Shaping a nanobody against a Nocardia ketosteroid isomerase family protein

The surface we are covering is mostly helical, with aromatic and leucine side chains lying among serines and arginines. It belongs to a ketosteroid isomerase family protein from an unclassified Nocardia.

Here is the target: MSATPHRERDLEAVRFQRSRGRSFTTLYFAQLTARQSTLELWYAEDAQLTVGDTPYVGTTAIFEQLVRFPQAGYNVNAIDVQSDIASSTLLRATGNLMLDGTPDARPFETSFTLNSSSMIADQTFQGI

And here is our starting nanobody: EVQLVESGGGLVQAGGSLRLSCVASGIDVSLDALAWYRQPPGNERDWVATIFLHLTFYADSVKGRFTVSRDNAKNTLYLQMNSLEPEDTATYYCWDMSNEIWGQGTLVTVSS

The two are predicted to dock like this:
Amino acid sequence: MSATPHRERDLEAVRFQRSRGRSFTTLYFAQLTARQSTLELWYAEDAQLTVGDTPYVGTTAIFEQLVRFPQAGYNVNAIDVQSDIASSTLLRATGNLMLDGTPDARPFETSFTLNSSSMIADQTFQGI
Amino acid sequence: EVQLVESGGGLVQAGGSLRLSCVASGIDVSLDALAWYRQPPGNERDWVATIFLHLTFYADSVKGRFTVSRDNAKNTLYLQMNSLEPEDTATYYCWDMSNEIWGQGTLVTVSS
């Protein structure tokens, strides 16, 4: 195989971006399902979480809303990570959730905007 | 290729301190989730600590005594272990979550 250095670097970049997104989502959802109060540390002080059409602002309000989510398992099917020009990162995760005690899987989607310190500055959550 | 190499283990008296190092290659320690695990003699590997971005997480048995950190310029993960107890005796492994790669381990023996 005589792949050019250009093509191998492209493959490495994709693997690297997927690796970061996978670690982020794996740890985030583990903390969410365990209701860990350390979830507050993921968010910037003035962060906003929007669930459907309803916004929640600040780490305390966000955590209080997150623990009101019904208990569920989250299967993340796709992750898209984009690092922008201003040192912000957009991470979009889509998948299915299964509520405890029901057989139904439901689609969900959440998008995170990370600031230059890698803290969540903005998040949307659909399907909950 | 991802490689993790632990060092810094040894024999230490109870109450003492030790700092472990894990030099990484093939990954950027600033972007991935990295963890320390330990395997006491004759037992399963137990999670000790995780660092991801600005976040650190600890097993209850080590909170307040152990600190995980990293040096991005050296691409190195550290575990500072203070107030060591004989039950901290174990082989310590660093682990990379995204690639599921283990180091070869470094032995820590805490004598009474």

Every structure and every change in binding comes from computation, not measurement. Numbering runs sequentially along each chain, without an antibody scheme.

At the outset, the binder's CDR1 loop lies against target Phe16, Arg20 and Ser23, CDR2 covers a hydrophobic patch around Trp42, and CDR3 meets the helix from Ser19 to Leu27. All swaps are in the binder, and each variant faces the incumbent, our best design so far.

With isoleucine in place of both Leu31 and Phe52, and glycine in place of Leu53, predicted association deteriorates sharply. No reliable pose emerges. Phe52 normally spans target Ser23, Phe24, Leu27 and Trp42, a reach isoleucine probably lacks.

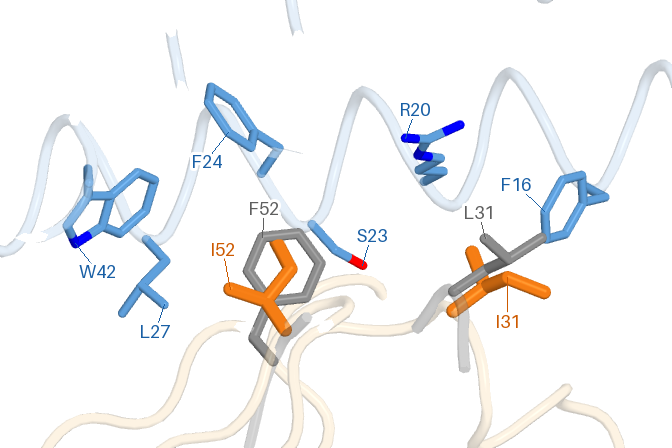
Isoleucines at binder 31 and 52 near target Phe16 and Trp42, with old side chains gray, new ones orange and target residues blue. Here and below, any dashes link polar atoms that lie close in one sampled model; some don't hold up in repeat predictions, and the text doesn't count them.

Take phenylalanine in place of Leu31, aspartate in place of Phe52 and tyrosine in place of Phe57, and one would expect far weaker binding. The placement is uncertain, but burying aspartate against target Phe24 and Leu27 should be costly.

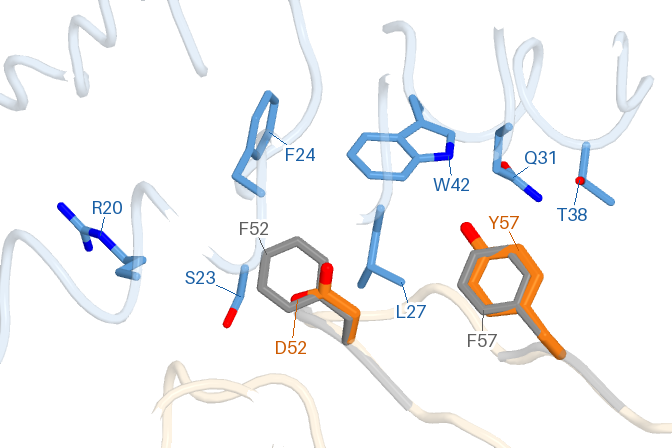
Binder Asp52 and Tyr57, overlaid on the earlier pose, near target Phe24 and Gln31.

The variant with isoleucine in place of Ala33, proline in place of Leu53 and tryptophan in place of Phe57 is predicted to associate far less readily. It has no convincing pose. Ala33 only grazes target Ser23 and Leu27, yet isoleucine might crowd them, and proline could distort CDR2.

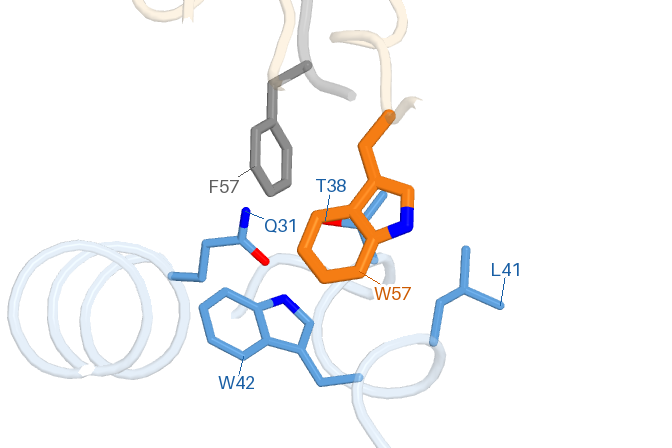
Tryptophan at binder 57 near target Gln31 and Thr38.

If we put methionine in place of Leu31, asparagine in place of Leu53 and valine in place of Leu55, we expect a much looser partner. The geometry is unresolved, though valine may fall short of target Leu41 and Trp42, where Leu55 rests.

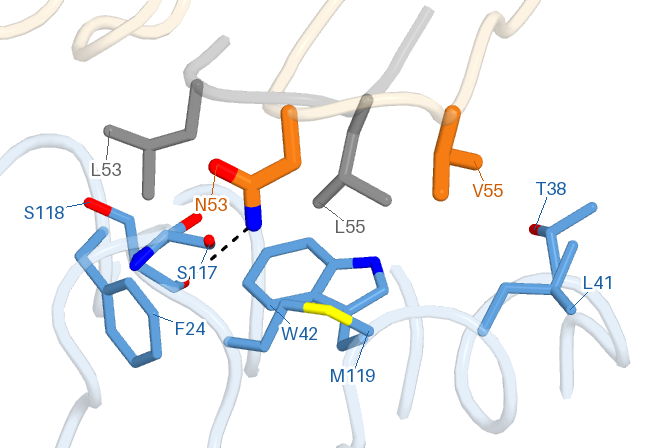
Binder Val55 and Asn53 near target Leu41, Trp42 and Ser118.

With glutamate in place of Ser98 and aspartate in place of Asn99, modelled association improves, and both swaps carry forward. Glu98 gives up serine's hydrogen bonds to target Ser19, still bonds to Ser23 and reaches Arg20. Binder Asp32 trades its bond to target Ser23 for a salt bridge with Arg20. Asp99 has no steady partner, but added negative charge plausibly suits this arginine-rich helix.

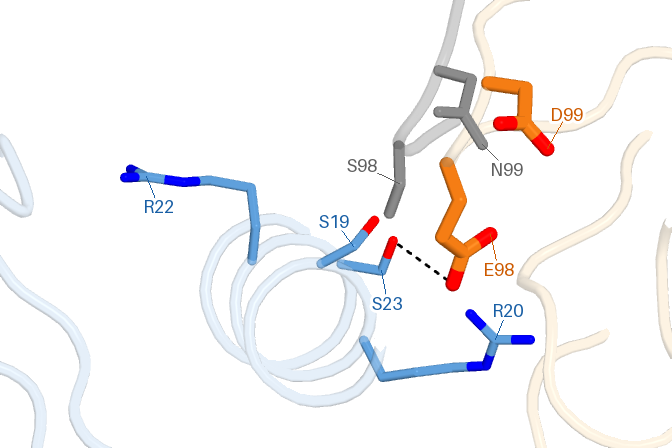
Binder Glu98 and Asp99 near target Ser19, Arg20, Arg22 and Ser23.

Given glycine in place of Leu53 and proline in place of Glu98, one would expect tighter binding, so this becomes the incumbent. Glycine abandons target Ser118, while proline lies against Ser19 and Arg22, bonding to the latter through its backbone. Binder Asp32 exchanges its salt bridge for a hydrogen bond to target Ser19, and the backbone of binder Ala33 bonds to target Ser23. Proline may usefully stiffen CDR3, though we cannot separate the swaps.

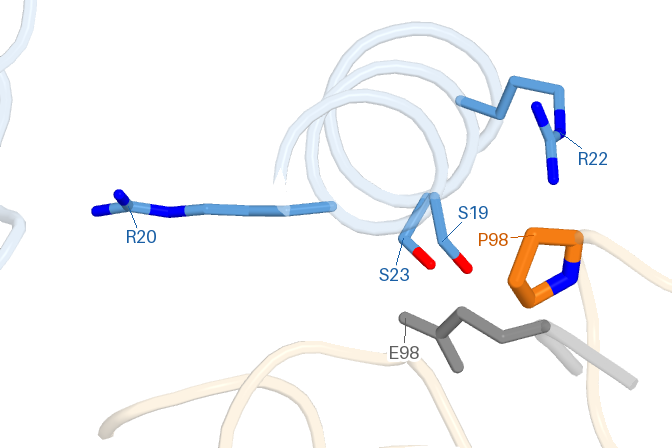
Proline at binder 98 near target Ser19 and Arg22.

A variant carrying tyrosine in place of Leu31 and isoleucine in place of Leu34 is predicted to associate about as readily, so the incumbent stays. Tyrosine covers target Phe16 and Arg20 just as leucine does, and position 34 makes no lasting contact either way.

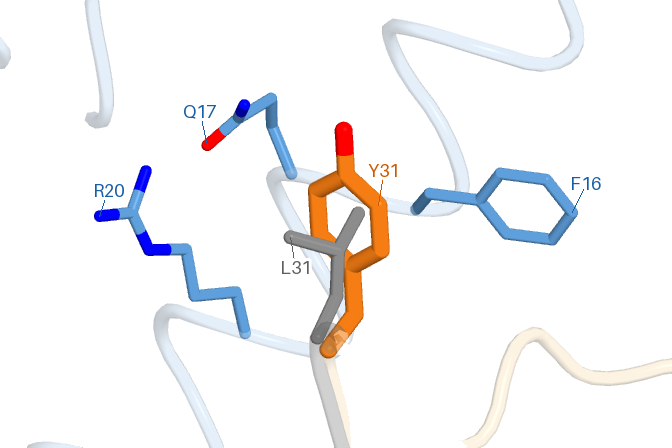
Tyrosine at binder 31 near target Phe16, Gln17 and Arg20.

If we build in valine in place of Leu55 and leucine in place of Phe57, the prediction is a far looser partner, without a dependable pose. The original pair covers target Leu41, Trp42, Gln31 and Thr38, and smaller side chains probably leave gaps.

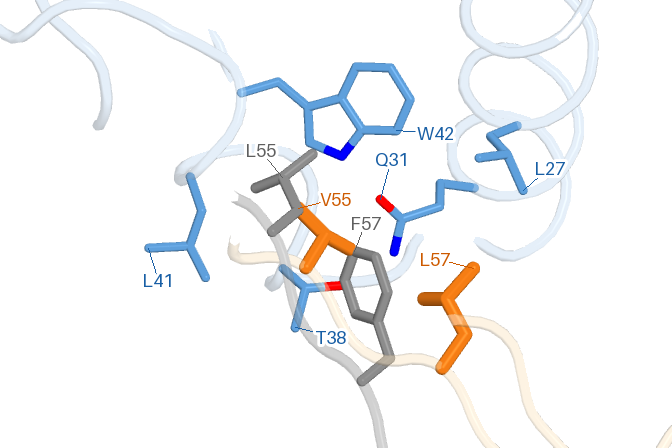
Binder Val55 and Leu57 near target Gln31, Leu41 and Trp42.

With glutamate in place of Ser30 and tyrosine in place of Leu31, computed association roughly holds, and neither swap is kept. Position 30 stays uninvolved, and tyrosine again reproduces leucine's contacts.

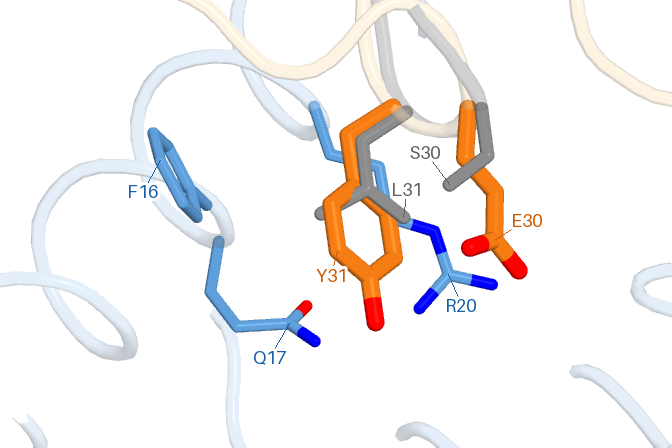
Binder Glu30 and Tyr31 with target Phe16 and Arg20.

From isoleucine in place of Leu55 and tyrosine in place of Phe57, one would expect much weaker binding. These swaps look conservative, yet no trustworthy pose remains. Perhaps the shifted branch fits poorly against target Leu41 and Trp42, or the hydroxyl lacks room.

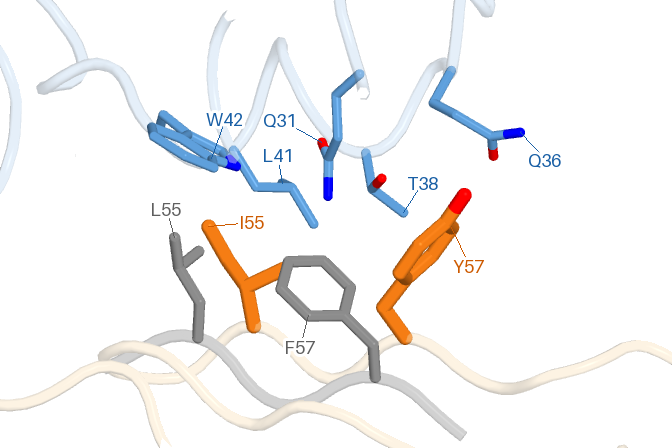
Binder Ile55 and Tyr57 near target Gln31, Thr38 and Trp42.

The variant with arginine in place of Leu31 and aspartate in place of Pro98 is modelled as associating far less readily. Arg31 brings positive charge beside target Arg20, a likely repulsion. Asp98 bonds to target Ser19 and Ser23 but loses Arg22, and binder Asp32 and Ala33 lose their hydrogen bonds.

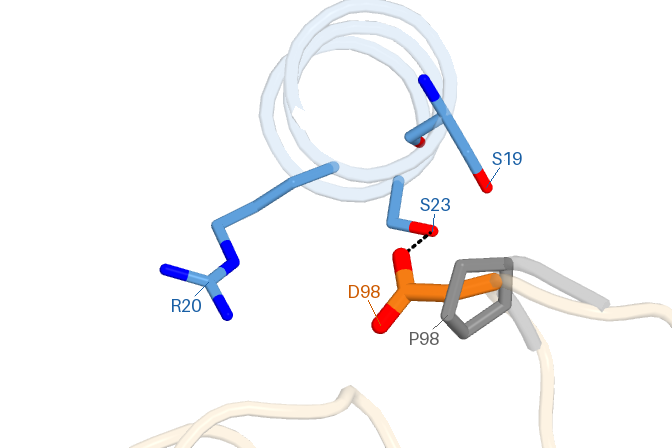
Aspartate at binder 98 near target Ser19 and Ser23, with the old binder overlaid on the new pose.

If tyrosine goes in place of Asp32 and asparagine in place of Ala33, we expect a much looser partner. It cannot be placed with confidence. The small originals hydrogen-bond to target Ser19 and Ser23, so extra bulk may push CDR1 away.

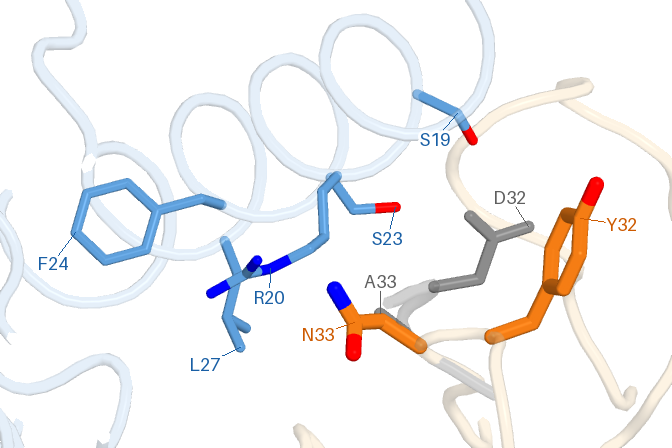
Binder Tyr32 and Asn33 near target Ser19, Ser23 and Leu27.

With isoleucine in place of Leu31 and asparagine in place of Pro98, predicted association falls steeply. Isoleucine keeps target Phe16 but misses Arg20, while asparagine bonds to Ser19 and releases Arg22. The hydrogen bonds from binder Asp32 and Ala33 vanish again, suggesting that proline helps seat CDR1 too.

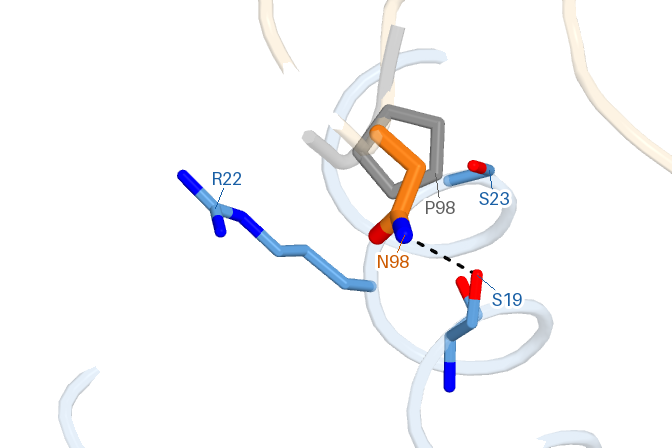
Asparagine at binder 98 near target Ser19 and Arg22.

Take aspartate in place of both Gly26 and Phe52, with tyrosine in place of Pro98, and one would expect far weaker binding. We have no firm pose to inspect, but this threatens both the hydrophobic packing around target Trp42 and proline's contact with Arg22.

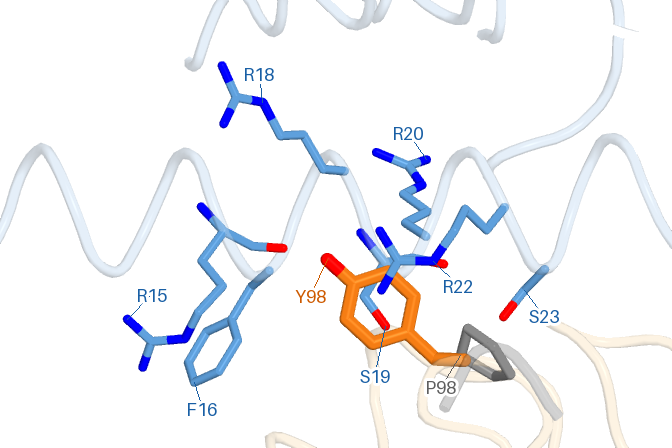
Tyrosine at binder 98, overlaid on the earlier pose, near target Ser19 and Arg22.

A variant with lysine in place of Asp28, tyrosine in place of Leu31 and valine in place of Met97 is predicted to associate more readily, and becomes the incumbent. Lysine retains target Phe16, tyrosine adds Gln17 to Phe16 and Arg20, and valine keeps Thr26 but drops Leu27. Binder Phe52 gains target Arg20, while binder His54 loses its hydrogen bond to target Leu41. These mixed changes do not clearly explain the gain, though tyrosine's earlier neutral showings suggest its companions matter.

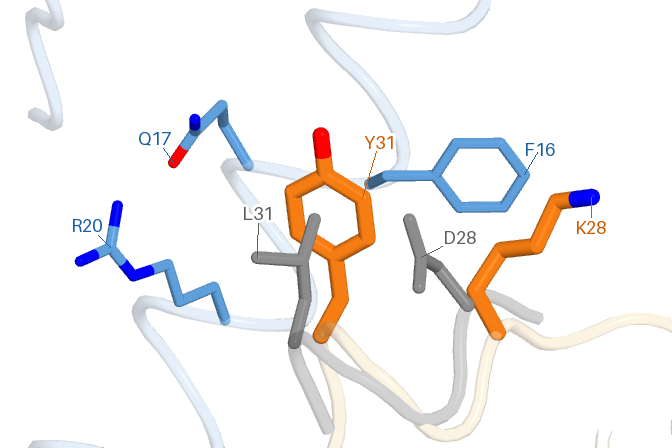
Binder Lys28 and Tyr31 near target Phe16, Gln17 and Arg20.

If we put tyrosine in place of Gly26 and glutamine in place of Phe52, the predicted partner is far looser, its pose unsettled. Gly26 merely brushes target Arg15, so the likelier cause is a polar amide replacing the central ring.

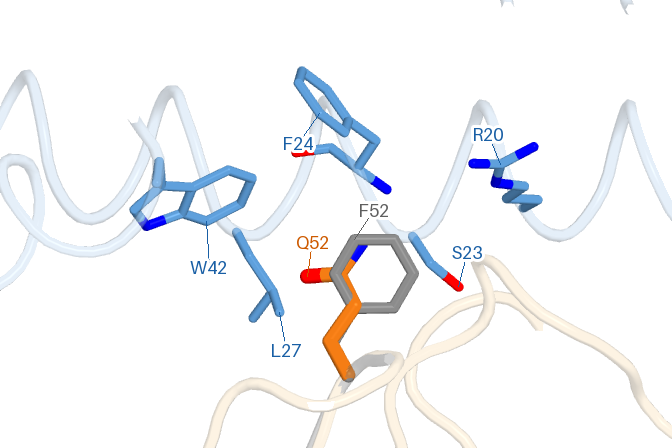
Glutamine at binder 52, overlaid on the earlier pose, near target Phe24 and Trp42.

With glutamate in place of Asp32 and asparagine in place of Phe52, modelled association deteriorates badly, leaving no credible pose. Asparagine presumably cannot cover the hydrophobic patch, and the longer acid may overshoot target Ser19.

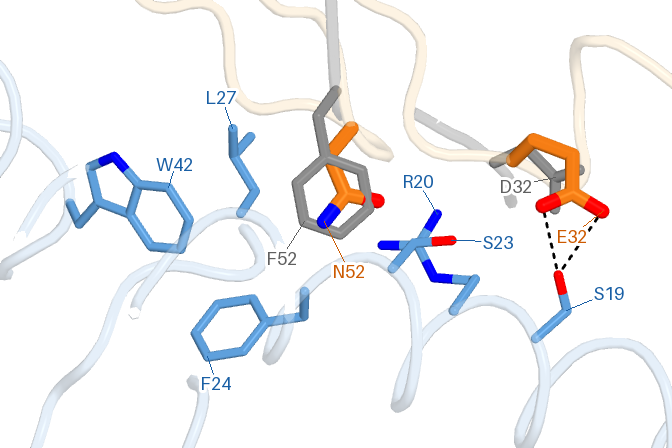
Binder Glu32 and Asn52 near target Ser19, Phe24 and Trp42.

Given glutamine in place of Asp32 and glutamate in place of Phe57, one would expect much weaker binding. Yet glutamine keeps the bond to target Ser19, and glutamate hydrogen-bonds to Gln31, Gln36 and Thr38. Those bonds may not repay the cost of stripping water from a charge and losing the ring's packing. Binder Tyr31 also loses target Gln17, and binder Phe52 loses target Arg20.

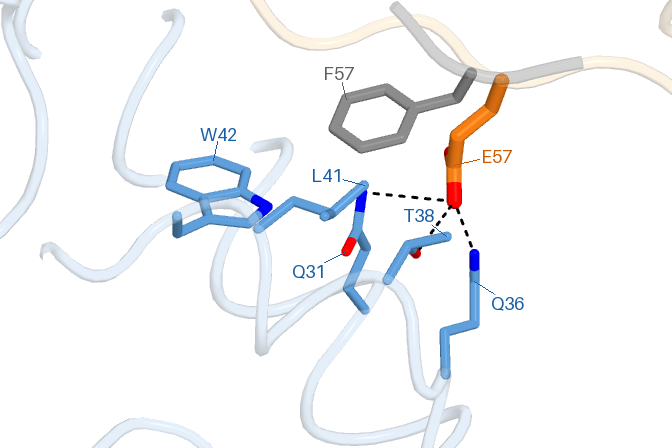
Glutamate at binder 57 near target Gln31, Gln36 and Thr38.

The variant with isoleucine in place of Phe52 and glycine in place of Pro98 is predicted to associate far less readily, with no reliable pose. Isoleucine probably covers less of the patch than the ring does, and glycine may slacken CDR3 beside target Arg22.

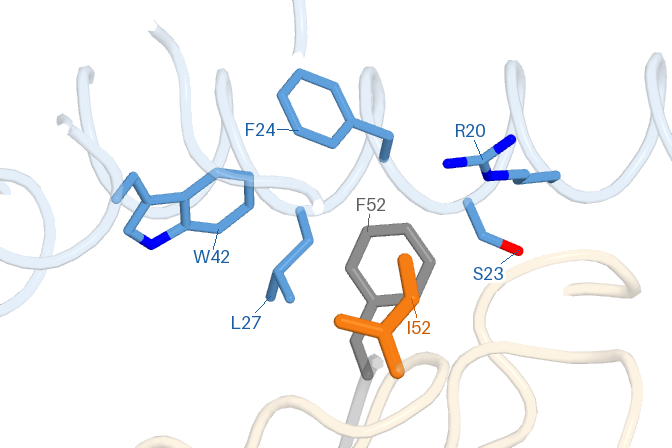
Isoleucine at binder 52 near target Phe24, Leu27 and Trp42.

Our best design therefore carries Lys28, Tyr31, Gly53, Val97, Pro98 and Asp99, and is predicted to bind far better than the start. In its confidently modelled interface, binder Asp99 forms a salt bridge with target Arg22.

Here is its sequence: EVQLVESGGGLVQAGGSLRLSCVASGIKVSYDALAWYRQPPGNERDWVATIFGHLTFYADSVKGRFTVSRDNAKNTLYLQMNSLEPEDTATYYCWDVPDEIWGQGTLVTVSS

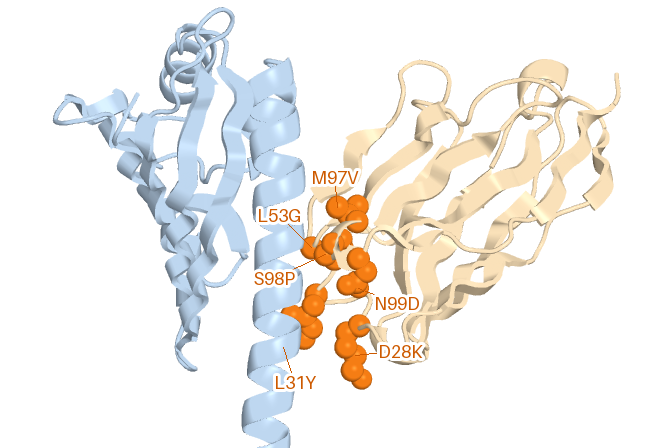
The whole final complex, with the target pale blue, the binder pale orange and side chains that differ from the start as orange spheres.

So what does this target want? Since the swaps come in groups, each position's role is an inference. The predictions favor a hydrophobic CDR2, with Phe52 on target Phe24, Leu27 and Trp42, Leu55 on target Leu41 and Trp42, and Phe57 against target Gln31 and Thr38. In CDR1 they favor leucine or tyrosine at 31 over target Phe16 and Arg20, and compact Asp32 and Ala33 bonding to the helix's serines. In CDR3 they favor Pro98 and an acidic neighbor beside target Arg22. They disfavor smaller or polar replacements for either phenylalanine, beta-branching at 55, positive charge at 31, bulk at 32 and 33, and giving up the proline.